Binder mutations against a betaproteobacterial calcineurin-like phosphoesterase

The target is a calcineurin-like phosphoesterase superfamily domain protein from Betaproteobacteria.

Target sequence: MNTDLVDSTTDDSLADPGRSCPLHYRYGAAALADTRADLTTDTLYVVGGLYGNRPALDALEHLFARERGDARLMFNGDFHWFDIDPARFGDVQRRVLAHDAIAGNVEAELADGSGDAGCGCSYPDDVPQALVDRSNLIHSQLSRTARHDPHWRGELAALDFWRAVRIGDARVGVVHGDADSLAGWSFDARALQDAAHRARHLEQFRRAQCDVFASSHTCLPALKRFDDQAIINNGAAGMPNFRDRLCGVISRIALTPSPHPVLYGTRVGALHVDALALDYDPAAWRTEFTTQWPDGTAAALNYRDRIDHGPGWTLEEAAA

Starting sequence of the 63-residue minibinder: MRFDFFFFFFFSADFLKRISKAFLEELREKNGGNKKIGKDDYSEEDFFEYFDKHGFDFLYDDS

The two are predicted to dock like this:
């Protein structure tokens, strides 16, 4: 047996909170091929990056309630982030866990509690250190909130790192980061748009035995179509995703056409794979955000500009 | 000035334009003014150092 394949920990004395990837995050794409725990539905909503945005959760509940037939709502991690007030945290967790959910890096690190990985974000080297440091501070405050009720951390610890969902004859792999790791970055919009990554993505589909991957984590939305497969990244449900629109984005994967307006989408066999706008009340969210994160705080410095104005991303870039 | 993809994670296009302009103006002053600053006249590390020192000043500009 070649033990060289497992030794990526030779440098744990130089742990780098917010950048280092915890070893237990790496499940590998082949793990998804085990169909024994597959969920089954006709319509699946995949919602990552709610980030504690209760107005977005309100809008989502309204949107989802209009679905007819067999539908599931699955929160794809990072449903906590900005919600450091304990009452808001408890409200978000109760409402999210009334549906299906998997852990993101935020929830995994709240459940762990050691602090060694910081936020667990696995930020690439091209993210400035000040932003990483502030993300670690945000998570530290959130971790204090999560300790308000020991049942909260226990519930987060029980979350799976991925789920597979059968829709008709197709399989959807729901993963927070990518097919190999909880906080992996191979499904970010840049990687999806780069033809050099195509062979890696096709191998991930083959190993996972999935027709669609639905992902989040990287916080900007994208859709990549392959001949018989697709990868859809919802970006963020709880923050703006586009320069001209203060909306969340969620993914809908279903046997039927969307009953809601579609931003962009594709077909994979019988499946409709669509990105939908989540039109939450931006003034209500700004009030909740600034109450918890007044000017000068870590989250205000890292995120308020995006929350107020949207990032420099466009629909054309997301659908490219 | 080009920005890595991850700046769009955190900031609007307008914010990035404003901080880039301020950074390039500071470089011009250090080089005696009126010199056109091109891509070869600074590094990403130079910008990151500027950002770390001054970036948050642009979040609360009401003008």
């Amino acid at each position: 047996m070649n033990t060289d394949l497992v030794d990526s920990t030779t440098d744990d004395s130089l742990a780098d909170p917010g950048r280092s990837c915890p070893l237990h995050y790496r499940y590998g794409a082949a793990a998804l091929a085990d169909t024994r725990a597959d969920l089954t539905t006709d319509t699946l909503y995949v919602v990552g990056g709610l980030y504690g945005n209760r107005p977005a959760l309100d809008a989502l509940e309204h949107l989802f309630a209009r679905e007819r037939g067999d539908a599931r709502l699955m929160f794809n991690g990072d449903f906590h982030w900005f919600d450091i007030d304990p009452a808001r945290f408890g409200d978000v967790q109760r409402r999210v866990l009334a549906h299906d959910a998997i852990a993101g890096n935020v929830e995994a690190e709240l459940a762990d509690g050691s602090g060694d990985a910081g936020c667990g974000c696995s930020y690439p080297d091209d993210v400035p250190q000040a932003l990483v440091d502030r993300s670690n501070l945000i998570h530290s405050q959130l971790s204090r909130t999560a300790r308000h009720d020991p049942h909260w951390r226990g519930e987060l610890a029980a979350l799976d790192f991925w789920r597979a969902v059968r829709i008709g004859d197709a399989r959807v792999g729901v993963v927070h980061g990518d097919a190999d790791s909880l906080a992996g970055w191979s499904f970010d919009a840049r990687a999806l748009q780069d033809a050099a990554h195509r062979a890696r993505h096709l191998e991930q589909f083959r190993r996972a035995q999935c027709d669609v991957f639905a992902s989040s984590h990287t916080c900007l939305p994208a859709l990549k179509r392959f001949d018989d497969q697709a990868i859809i990244n919802n970006g963020a449900a709880g923050m703006p995703n586009f320069r001209d629109r203060l909306c969340g984005v969620i993914s809908r994967i279903a046997l039927t056409p969307s009953p809601h307006p579609v931003l962009y989408g594709t077909r994979v066999g019988a499946l409709h794979v669509d990105a939908l706008a989540l039109d939450y009340d931006p003034a209500a969210w700004r009030t909740e955000f600034t109450t918890q994160w007044p000017d000068g705080t870590a989250a205000a410095l890292n995120y308020r500009d995006r929350i107020d104005h949207g990032p420099g991303w466009t629909l054309e870039e997301a659908a490219a | 000035m080009r920005f890595d993809f991850f700046f769009f994670f955190f900031f609007s296009a307008d914010f990035l334009k404003r901080i880039s302009k301020a950074f390039l103006e500071e470089l011009r002053e250090k080089n005696g003014g009126n010199k056109k600053i091109g891509k070869d006249d600074y590094s990403e590390e130079d910008f990151f150092e500027y950002f770390d020192k001054h970036g948050f000043d642009f979040l609360y500009d009401d003008s």

All structures and binding changes described here are computational predictions rather than experimental observations.

The binder mutant F10→D/F11→R is expected to hurt binding. It exchanges the aromatic rings at the end of helix 1 and in the following loop for charged side chains. Neither it nor the starting design can be placed reliably on the target, so contacts offer no explanation. The starting design remains the current lead.

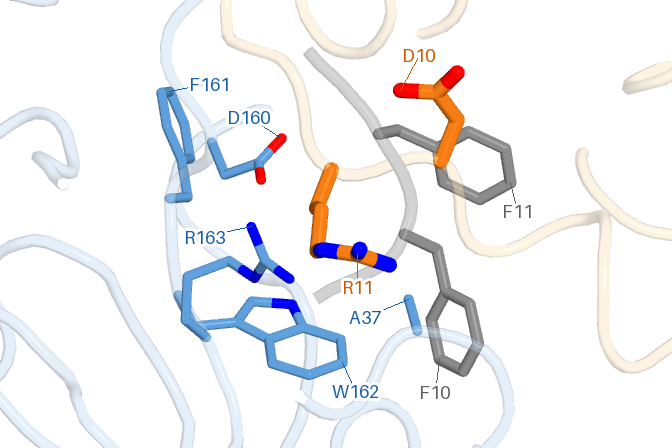
F10→D/F11→R near target A37, D160, F161, W162 and R163, with the old binder laid onto the new pose, old side chains gray, new ones orange and target residues blue. Each close-up shows one of several predicted models, with close polar atoms joined by dashes; the text goes by what most predictions agree on, which may be fewer bonds.

F9→M/F48→H is expected to help greatly and becomes the current lead. The binder now adopts a defined position. In helix 1, M9 rests against target W185 and L220, and its backbone hydrogen-bonds to target R306, while H48 in helix 3 only grazes target D126. A flexible methionine may fit this hydrophobic site better than a rigid ring, although the two mutations cannot be credited separately.

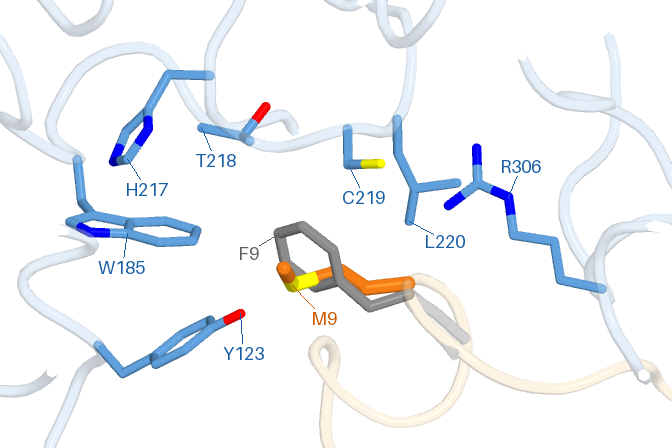
F9→M with target Y123, W185, H217, T218, C219, L220 and R306.

F8→K, in helix 1, is also expected to help. The phenylalanine lies against target G312 and W313. Lysine keeps the W313 contact and adds a salt bridge to target E317, probably because its hydrocarbon stem suits the ring while its charged tip reaches the acid. Binder F6 also shifts from target P128 toward P124, W185 and R190. K8 is carried forward.

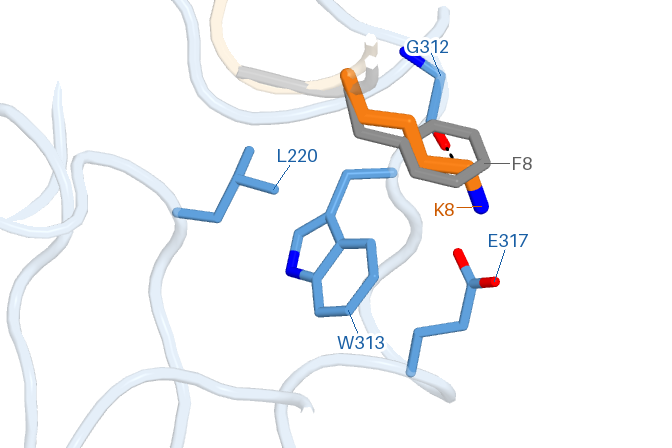
F8→K with target L220, G312, W313 and E317.

The helix 1 mutant F5→M/F10→L is expected to hurt and is discarded. M5 retains the contacts of F5 with target A189, R190 and W313 and adds L220. L10 keeps target L131 and Y303 but loses Y123 and N302, and binder M9 parts from target W185. Poorer filling of the site around position 10 is a plausible cause, though either mutation could contribute.

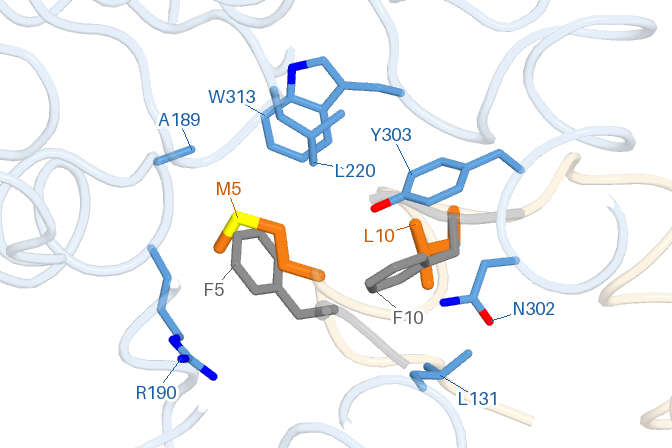
F5→M/F10→L with target L131, A189, R190, L220, N302, Y303 and W313.

In helix 3, F56→V is expected to help, and it joins the current lead. Phenylalanine touches target R134 and L301, whereas valine touches only L301. No new contact accounts for the gain; a compact hydrophobic side chain may simply sit more comfortably here.

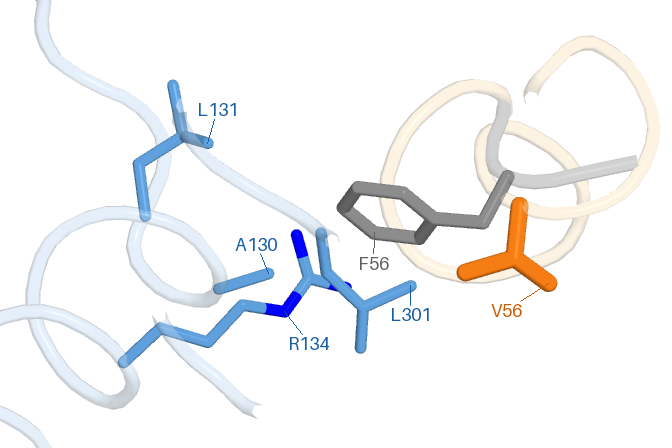
F56→V with target A130, L131, R134 and L301.

K8→L/F51→D is expected to hurt severely and is rejected. The binder no longer has a reliable placement. Leucine cannot reproduce the salt bridge from K8 to target E317, and aspartate puts a charge where F51, in helix 3, covers the nonpolar target residues P128 and L131. Since an earlier lead docks with a hydrophobic residue at position 8, F51→D is the likelier cause, but it is not tested alone.

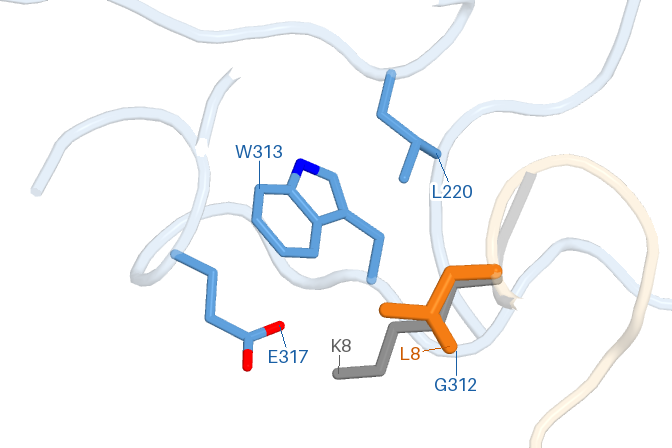
K8→L with target L220, G312, W313 and E317.

A13→D/E44→Q is expected to help, and both mutations are kept. In helix 2, A13 only brushes target R243 and the G310–G312 loop, whereas D13 forms a salt bridge with R243. In helix 3, E44 holds a negative charge close to target D126. Neutral Q44 preserves that contact without the repulsion and hydrogen-bonds to the backbone of target D125. Both changes improve the charge match, and their shares of the gain are unknown.

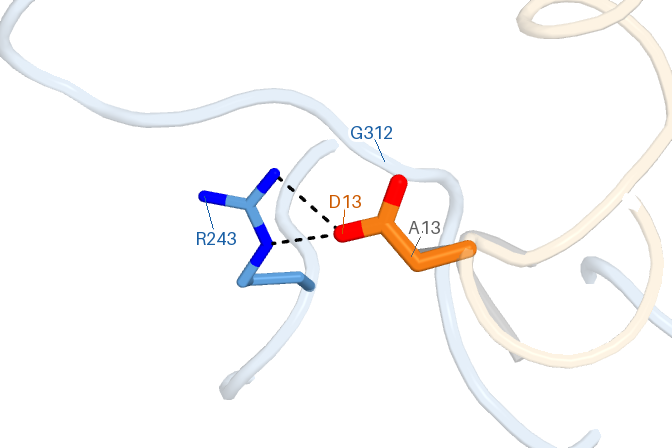
A13→D with target R243 and G312.

H48→L is expected to hurt. In the current lead, H48 lies along target D126, V127 and P128, but leucine reaches only P128. Binder Q44 also loses its hydrogen bond to the target D125 backbone. The polar histidine ring seems better suited to this partly acidic loop, and it is retained.

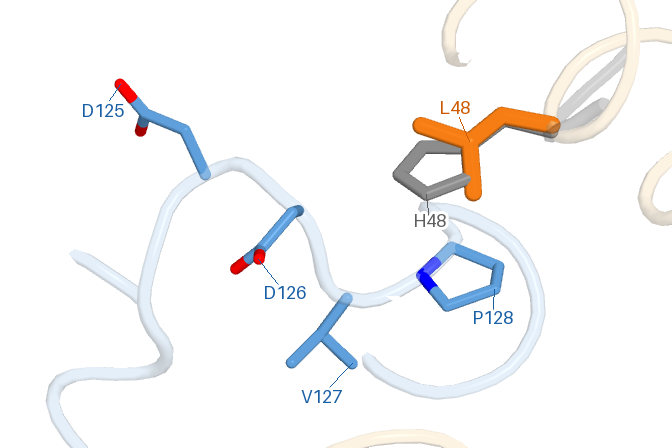
H48→L with target D125, D126, V127 and P128.

L16→I, in helix 2, is expected to make little difference. Neither isomer makes persistent contact with the target, which fits the neutral result. The current lead is unchanged.

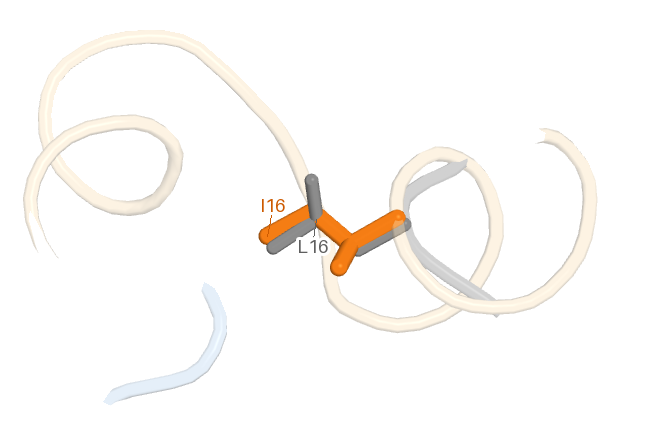
L16→I, with no target residue close enough to be drawn.

F5→L/F11→L is expected to hurt and is not adopted. L5 keeps target R190 and W313 but loses A189. In the loop, F11 rests on target L131 and D305, whereas L11 leaves L131 and only skims D305, R306, P311 and G312. Binder K8 also slips off target W313. The smaller side chains probably cover less surface, though their effects are not separated.

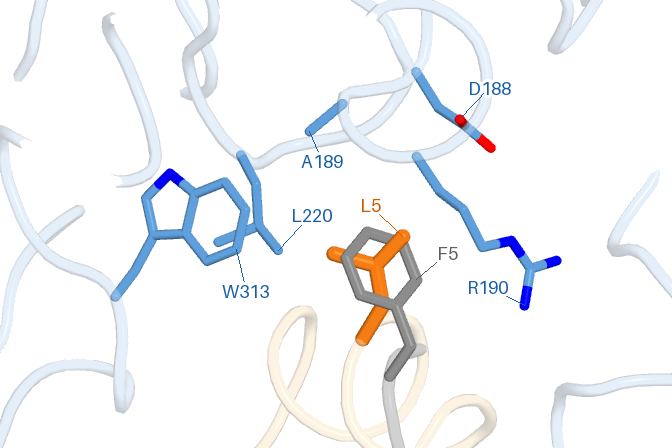
F5→L with target D188, A189, R190, L220 and W313.

G55→A, in helix 3, is expected to hurt markedly, so glycine stays. Neither residue has a lasting target contact, and direct interactions do not explain the result. Binder F6 loses target D188 and binder K8 loses target W313, suggesting that the added methyl group may disturb the binder's own packing or its seating on the target.

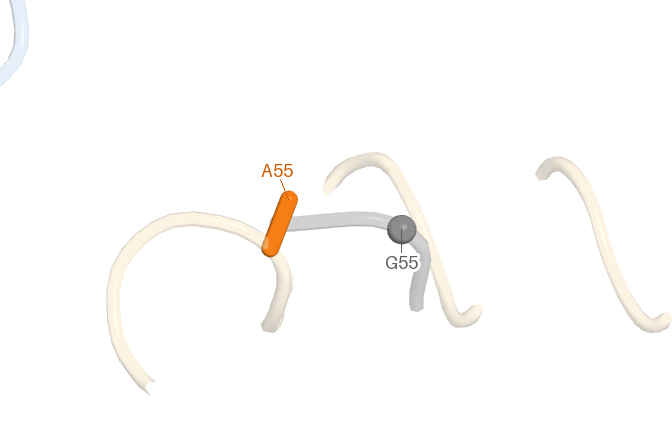
G55→A, with no target residue close enough to be drawn.

F6→Y/L59→A is expected to leave binding about the same and is not carried forward. In helix 1, Y6 keeps the contacts of F6 with target P124, D126, V127, W185, D188 and R190, and adds a hydrogen bond to D188. In the loop after helix 3, A59 gives up most of the contact between L59 and target L301. A gain and a loss may cancel, or both may be minor.

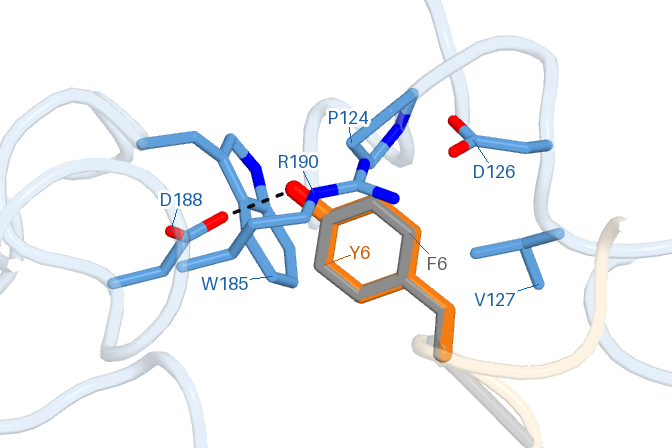
F6→Y with target P124, D126, V127, W185, D188 and R190.

F10→I/S12→H is expected to hurt substantially and is discarded. I10 loses target Y123, L131 and Y303, making only glancing contact with N302, D305 and R306. In the loop, H12 keeps the backbone hydrogen bond to target D305 but loses the one made by the serine side chain. It gains a hydrogen bond to target D244 and contacts with R243, H309 and G310, which apparently do not compensate. The result again points to a need for a ring at position 10, without isolating it.

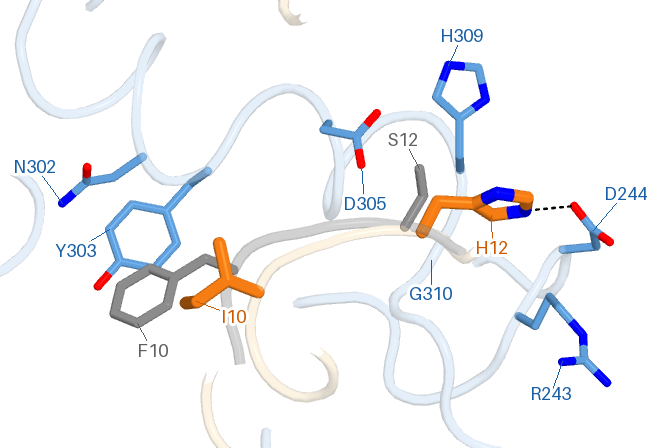
F10→I/S12→H with target R243, D244, N302, Y303, D305, H309 and G310.

F7→L/L16→I is expected to help and becomes the current lead. In helix 1, F7 touches target P128, whereas L7 has no consistent target contact, and I16 just reaches target G312. Binder F6 moves from target P124 and W185 onto P128 and L131, and binder F5 trades target A189 for L220. Because L16→I alone is neutral, F7→L probably drives the gain, perhaps by making room for F6.

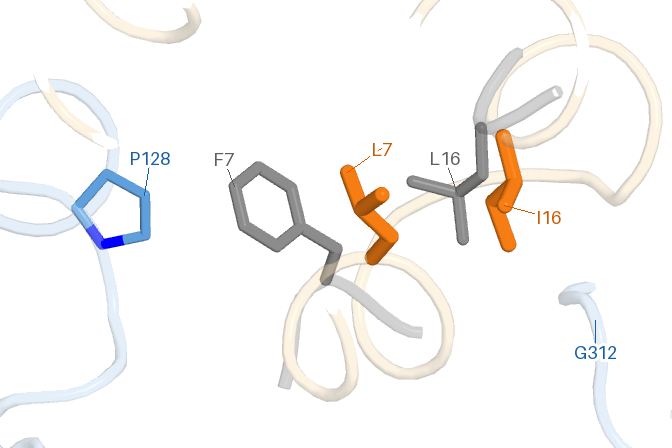
F7→L/L16→I with target P128 and G312.

This mutant is the best design overall, with a confidently modelled interface and predicted binding far better than that of the start. It carries F7→L/F8→K/F9→M/A13→D/L16→I/E44→Q/H48→L's parent histidine (F48→H)/F56→V.

Final sequence: MRFDFFLKMFFSDDFIKRISKAFLEELREKNGGNKKIGKDDYSQEDFHEYFDKHGVDFLYDDS

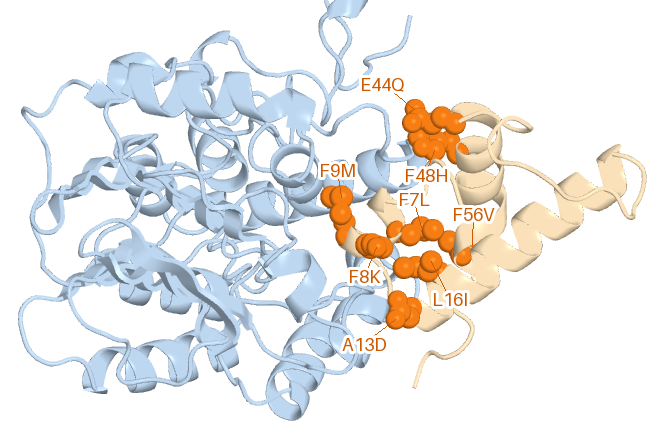
The final complex, with the target pale blue, the binder pale orange and side chains that differ from the start shown as orange spheres.

The predictions favor a hydrophobic interface centered on binder helix 1 and the following loop. Binder F5 covers target R190, L220 and W313, F6 covers V127, P128 and L131, and flexible M9 fits against W185 and L220. Binder F10 sits among target Y123, L131, N302 and Y303, with F11 on L131 and D305. Further along, binder F51 covers target P128 and L131, while V56 and L59 meet target L301.

Around this core, the predictions favor matched polar groups: binder K8 against target W313 and E317, S12 bonded to target D305, D13 paired with target R243, and Q44 and H48 along the target's acidic D125–D126 loop. They also favor glycine at binder position 55 and smaller side chains than phenylalanine at 7 and 56. Alanine at 55 and leucine at 48 are best avoided. On the less direct evidence of paired mutations, so are an acid at 44 or 51, a bulky residue at 12, and loss of the rings at 5, 10 and 11.